An exposed patch of aromatic rings, interspersed with polar side chains and open stretches of backbone, poses a double problem: a partner has to cover the rings while compensating the polar groups for the water it displaces. The loops and strands at this site on an L,D-TPase catalytic domain-containing protein from Candidatus Yanofskybacteria presented such a surface to a 68-residue minibinder.

Target sequence: MIRKYAIFGAICFSFLFAYSASASSAGEIAYSDDGKPLPVSDPAMGPQTAPIPPNALNLPKKIVVDLSTQSLSYYYGDQYKVGEFKISSGLPRTPTPVGTFQIQSKIPIKAYAGRNYYLPNTKWNLKITSAGHYIHGAYWHNNFGRPMSHGCVNVSYADMSSLYSFADVGTSVIIRR

Starting binder: MSEESRQGLQAIEYSIEYLRRKGEDPEIIARMERLLEEYREADSDEGRRAVFQRYYDLQQKVFGDPFV

Folding the sequences together gives this model.
Amino acid sequence: MIRKYAIFGAICFSFLFAYSASASSAGEIAYSDDGKPLPVSDPAMGPQTAPIPPNALNLPKKIVVDLSTQSLSYYYGDQYKVGEFKISSGLPRTPTPVGTFQIQSKIPIKAYAGRNYYLPNTKWNLKITSAGHYIHGAYWHNNFGRPMSHGCVNVSYADMSSLYSFADVGTSVIIRR
Amino acid sequence: MSEESRQGLQAIEYSIEYLRRKGEDPEIIARMERLLEEYREADSDEGRRAVFQRYYDLQQKVFGDPFV
Repeated sequence: MIRKYAIFGAICFSFLFAYSASASSAGEIAYSDDGKPLPVSDPAMGPQTAPIPPNALNLPKKIVVDLSTQSLSYYYGDQYKVGEFKISSGLPRTPTPVGTFQIQSKIPIKAYAGRNYYLPNTKWNLKITSAGHYIHGAYWHNNFGRPMSHGCVNVSYADMSSLYSFADVGTSVIIRR
Repeated sequence: MSEESRQGLQAIEYSIEYLRRKGEDPEIIARMERLLEEYREADSDEGRRAVFQRYYDLQQKVFGDPFV
């Protein structure tokens, strides 16, 4: 689940927690909290932030977008989840494409224009299709967890900064129902 | 005012000017200008986010096209 743990019958809040590990402490990897031993993840309110072993850092990075739950998770390899959070994908008539992609480019700041709008200075843009679908920060709505977009994957600024720092050109992106 | 609030301000301002140059319905422009004024008068980032949500809702209601 999201974090924490081995406990049963205890009251678990049904909160979803995304712990972005701070990228700036212990070597700029999203693995460990400052000052915590690596084998122990903080028992924050999310149960799946078990420590990621140092040798997992060599595994290929992967981003998984689940359109049915409107969530994004990202990993080292197949098993070592770094974080998870809600997103907003395309509306039914402007769908986000399903498939396996790779990040083609990282653009720190970009403008988006449509027929009736101009959205300057949008932060943290990961291009995932040649047709122009991105995973990007969105400052114009607060409805993450629900489809909202013209096909891009919208992420809150709070969550996108960590994902952007994690991701590389060539990182695998799997988008599924 | 936060960086996010400054971006929201610019988005409203630029979109109004873009629509004005395209000859959009003056009544629609006036409604957007009212929301821009409310945005400028808001005294907190939370208040500005609330006004931006109403601007976004107006955009969706009038044009029907989602943002990126």

All structures and effects here were computed, with each outcome decided by a structure prediction model's assessment of the interface and none by experiment. A script chose the substitutions, and each variant was compared with the working design, the best binder up to that point.

## Step 1: G8D

G8, in the binder's first helix, only grazed target Y139. Aspartate here was predicted to be strongly deleterious and was discarded. The variant could not be placed reliably, but a carboxylate may have been costly to bury beside the aromatic ring.

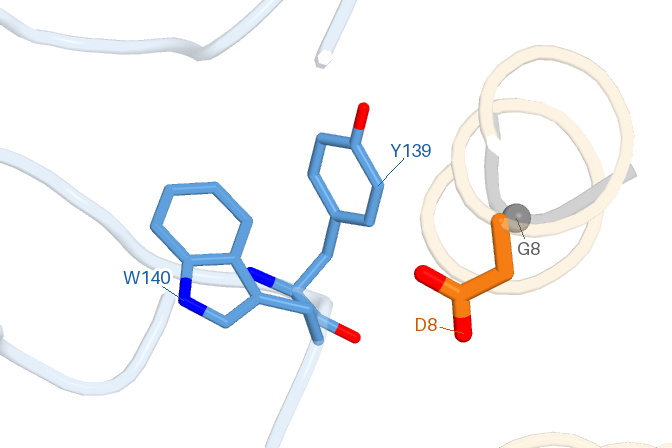
G8D laid onto the earlier pose near target Y139 and W140, with the old side chain gray, the new one orange and target residues blue. Each close-up shows one of several predicted models, with close polar atoms joined by dashes; the description keeps to bonds found in a majority of the models.

## Step 2: A11P+K22E

Binder A11 rested against target Y139, while binder K22 hydrogen-bonded to the backbone of target R115. The pair ranked worse and was dropped. No dependable binding geometry emerged. Proline could have disrupted the first helix, although its effect could not be separated from the charge reversal.

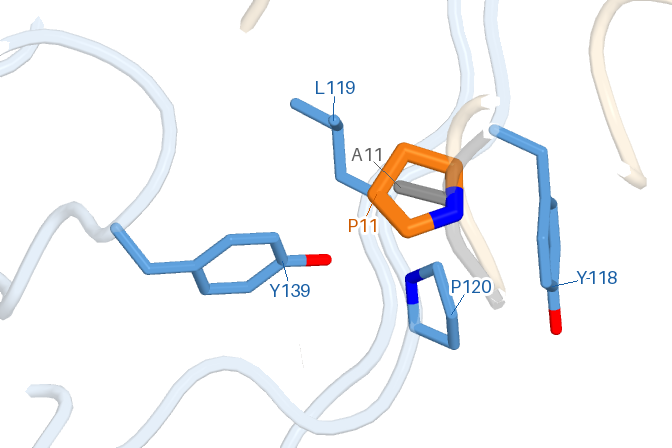
A11P laid onto the earlier pose, with target Y118, L119, P120 and Y139.

## Step 3: E4H

Near the start of the first helix, E4 lay against target Y139. Histidine was predicted to be neutral, so glutamate stayed. The new ring reached target Y157 as well as Y139, apparently to little advantage.

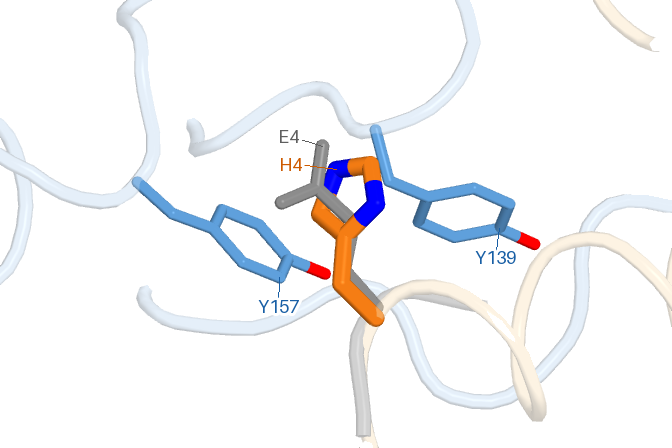
E4H beside target Y139 and Y157, with the old binder laid onto the new pose.

## Step 4: F63M

F63, in the binder's third helix, covered target N116. The methionine variant was predicted to bind far more weakly and was set aside. Its placement was uncertain; possibly a flexible chain could not replace the flat support of a ring.

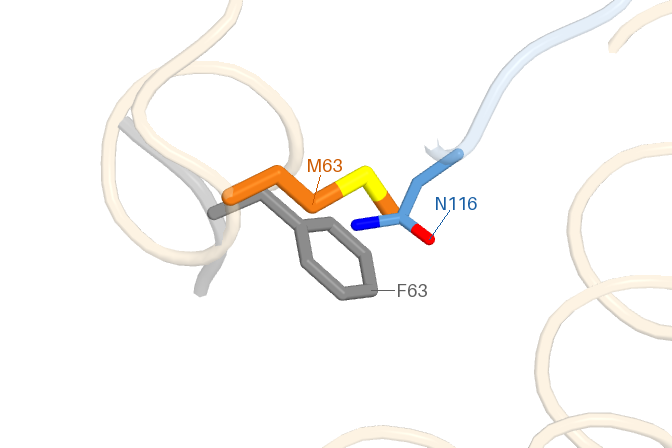
F63M beside target N116.

## Step 5: Q59N

Also in the third helix, Q59 hydrogen-bonded to both the backbone and side chain of target N116. Asparagine ranked better and entered the working design. It preserved those bonds and also nestled against N116. Elsewhere, binder Y18 met target Y118, the backbone of binder D65 bonded to N116, and binder V68 reached target C152. The shorter amide may have allowed a closer fit.

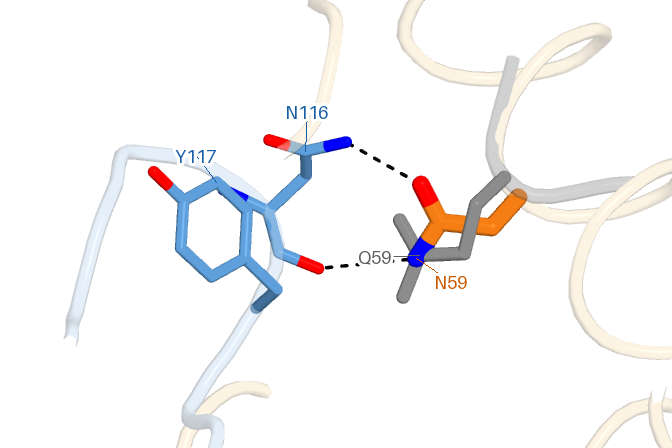
Q59N with target N116 and Y117.

## Step 6: F52I

From the third helix, F52 leaned on target W140. With isoleucine the binder was predicted to bind worse, and phenylalanine remained. I52 still touched W140, but despite new contacts elsewhere, binder N59 lost its packing against target N116, and binder V68 lost its hydrogen bond to target Y117 and its contact with C152. The branched side chain seemed to seat the helix differently.

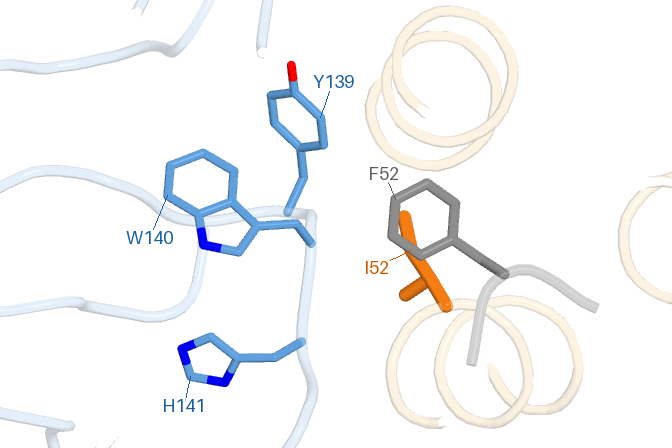
F52I with target Y139, W140 and H141.

## Step 7: Y18W

Y18, in the first helix, lay against target Y117 and Y118 and hydrogen-bonded to the backbone of G114. Tryptophan was predicted to be beneficial and was adopted. It kept these interactions, adding contact with target A113 and a bond to the Y117 backbone. The larger ring probably covered this strand surface more fully.

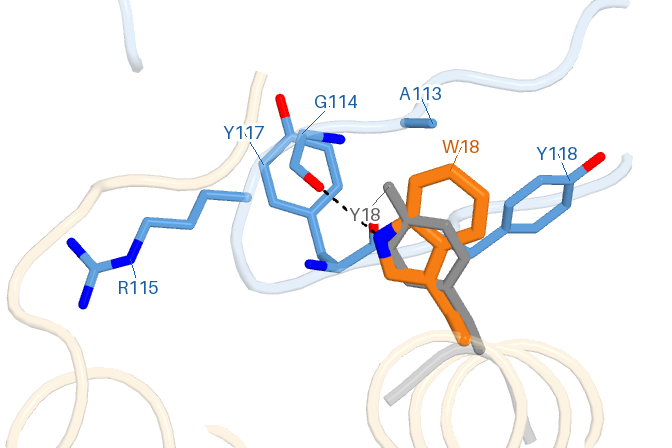
Y18W with target A113, G114, R115, Y117 and Y118.

## Step 8: Q7N+Y14L

In the first helix, Q7 touched target Y139 and Y157 and hydrogen-bonded to Y157 and the N121 backbone. Binder Y14 sat against target Y118 and P120. Predicted to bind more tightly, the double variant became the working design. N7 bonded to the N121 side chain and still touched Y139, while L14 kept the tyrosine's partners. Smaller side chains may have fitted more easily, but neither substitution could be credited alone.

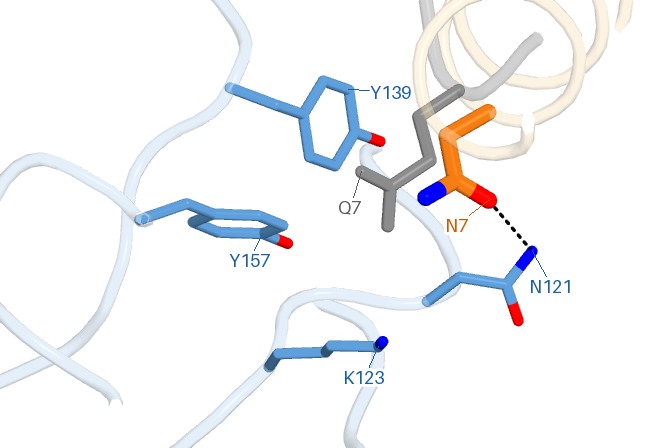
Q7N with target N121, K123, Y139 and Y157.

## Step 9: P66S

P66, in the binder's terminal loop, fitted against target L91, S149 and H150. Serine ranked far worse and was rejected. It hydrogen-bonded to the S149 and H150 backbones but gave up L91, and binder W18 lost its packing against target A113 and Y118. The new bonds apparently could not make up for proline's nonpolar surface and rigidity.

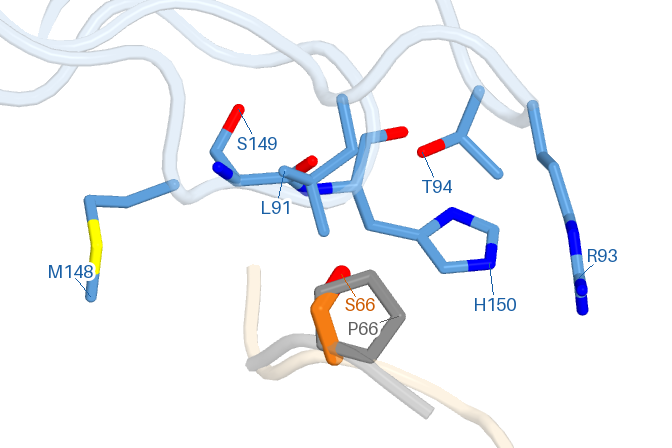
P66S with target L91, R93, T94, M148, S149 and H150.

## Step 10: F52L

Binder F52, the partner of target W140, was next replaced by leucine. The substitution was predicted to be strongly deleterious and was not kept. L52 touched both Y139 and W140 on the target, yet packing was lost between binder W18 and target Y118, and between binder V68 and target Y117. Together with isoleucine, this suggested that aromatic shape mattered beyond hydrophobicity.

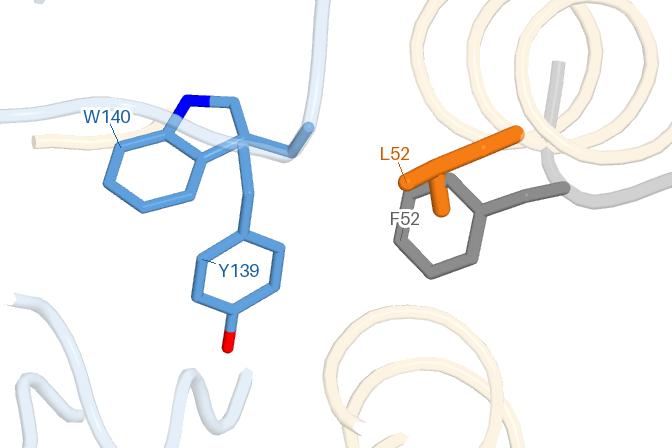
F52L with target Y139 and W140.

## Step 11: L14A

Binder L14 spanned target Y118 and P120. The alanine variant was predicted to bind much more weakly, so leucine stayed. A14 touched only Y118, and binder W18 lost target A113. A methyl group was probably too short for a surface that both tyrosine and leucine had covered.

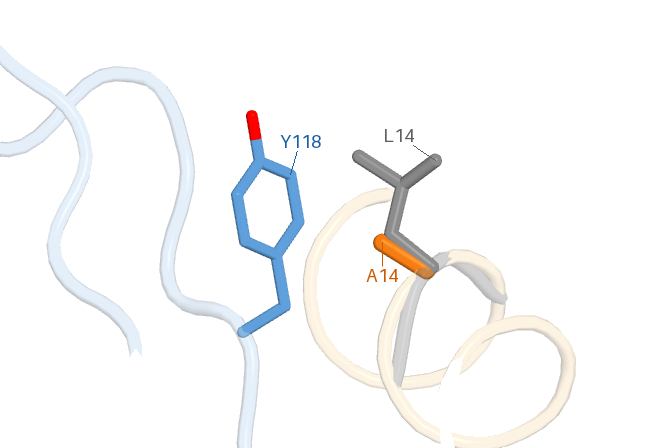
L14A beside target Y118, with the old binder laid onto the new pose.

## Step 12: G8A+W18K

Binder G8 scarcely reached target Y139, whereas binder W18 covered target A113, Y117 and Y118 and bonded to the G114 backbone. The combination ranked better and was carried forward. A8 settled against Y139, and K18 retained only the G114 bond. Binder E4 gained packing against target Y139 and Y157, while target Y117 gained packing from binder S15 and lost it from V68. A small, helix-favoring methyl may have suited a space that aspartate had not, though the separate contributions of A8 and K18 remained unknown.

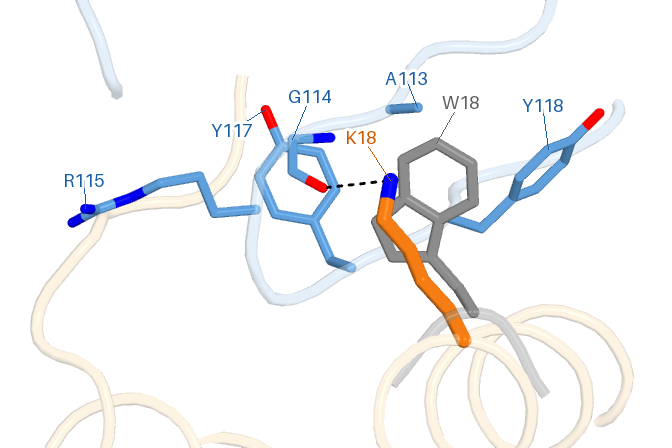
W18K with target A113, G114, R115, Y117 and Y118.

## Step 13: A11E+F67Y

Binder A11 was tucked against target L119 and Y139. In the terminal loop, F67 contacted target Y117, L119 and W140 and bonded backbone to backbone with H150. The variant was predicted to bind far worse and was abandoned. It yielded no trustworthy arrangement on the target. Both substitutions introduced larger, polar groups at largely nonpolar contacts, so either could have been responsible.

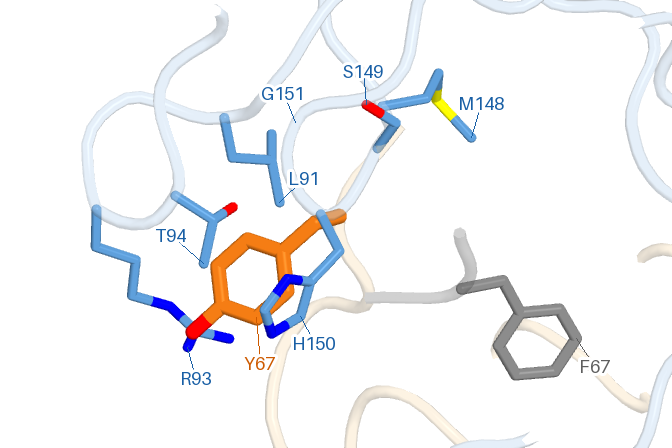
F67Y laid onto the earlier pose, with target L91, R93, T94, M148, S149, H150 and G151.

## Step 14: S15D

S15, in the first helix, touched target Y117 and hydrogen-bonded to the Y118 backbone. Aspartate ranked far worse, leaving serine in place. D15 merely brushed target N116, Y117 and Y118, while binder L14 and L19 lost target P120 and N116, respectively. The carboxylate, bulkier than a hydroxyl and unable to donate a hydrogen bond, probably pushed this stretch away.

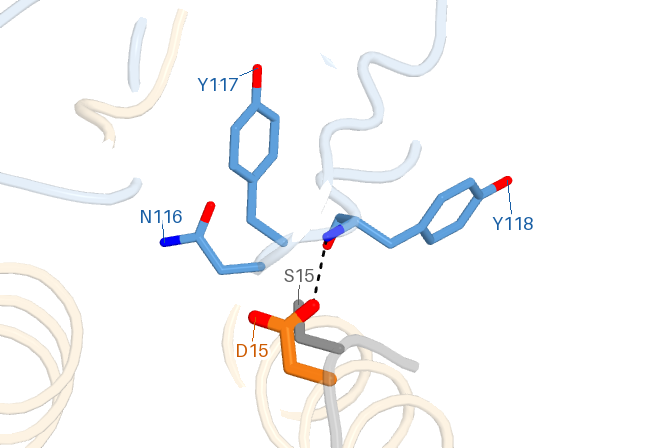
S15D with target N116, Y117 and Y118.

## Step 15: Y55F

Y55, in the third helix, had no persistent contact with the target. Removing its hydroxyl was predicted to be neutral, and the working design kept tyrosine. F55 likewise found no lasting partner, which likely explained the indifference.

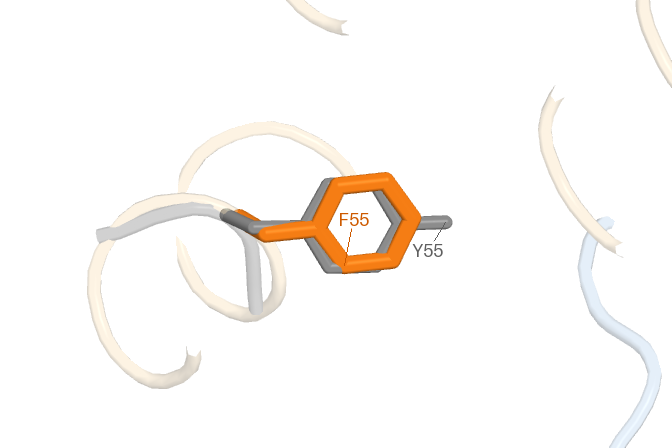
Y55F, with no target residue close enough to be drawn.

## Step 16: K22Q

Binder K22 hydrogen-bonded to the backbone of target R115. Glutamine ranked about the same and was not adopted. It bonded to the same backbone, suggesting that a positive charge was unnecessary there.

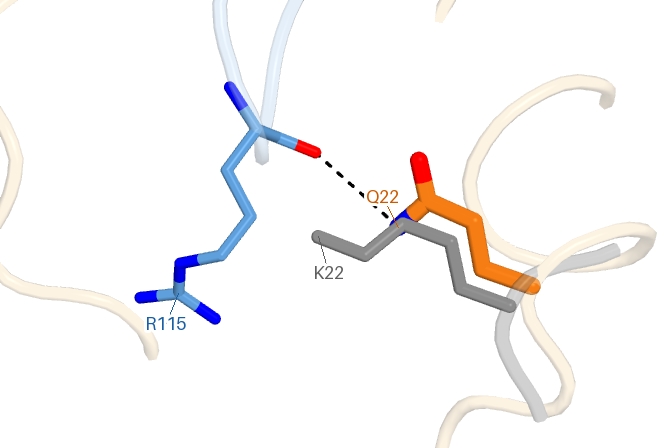
K22Q beside target R115.

## The resulting design and its interface

The best design carried Q7N+G8A+Y14L+Y18K+Q59N. It ranked far better than the starting binder, and its interface was predicted with confidence.

Final binder: MSEESRNALQAIELSIEKLRRKGEDPEIIARMERLLEEYREADSDEGRRAVFQRYYDLNQKVFGDPFV

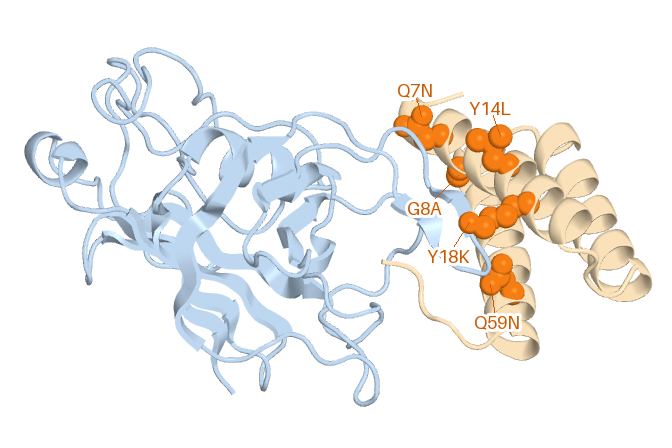
The final complex, with the target pale blue, the binder pale orange and side chains that differ from the start as orange spheres.

Along the binder's first helix, the predictions favored small residues at the closest contacts: alanine at positions 8 and 11 against target Y139, and serine at 15 against the target's Y118 backbone. Position 14 appeared to need a side chain large enough to span target Y118 and P120. Hydrogen-bonding side chains at 7, 18 and 22 met target N121 and the G114 and R115 backbones, although N7, A8, L14 and K18 all entered through paired substitutions.

In the third helix and terminal loop, the predictions favored phenylalanine at 52 against target W140, and a short amide at 59 with phenylalanine at 63 around target N116. Proline was preferred at 66, beside target L91. Binder D65 paired with target R115, and binder F67 and V68 combined nonpolar packing with backbone hydrogen bonds, though none of these three was varied alone.

The predictions disfavored aspartate at 8 or 15, the nonaromatic replacements tried at 52 and 63, alanine at 14 and serine at 66. Proline or glutamate at 11, glutamate at 22 and tyrosine at 67 were suspect only as members of pairs. Added local contacts did not ensure better predicted binding, particularly when packing elsewhere was lost.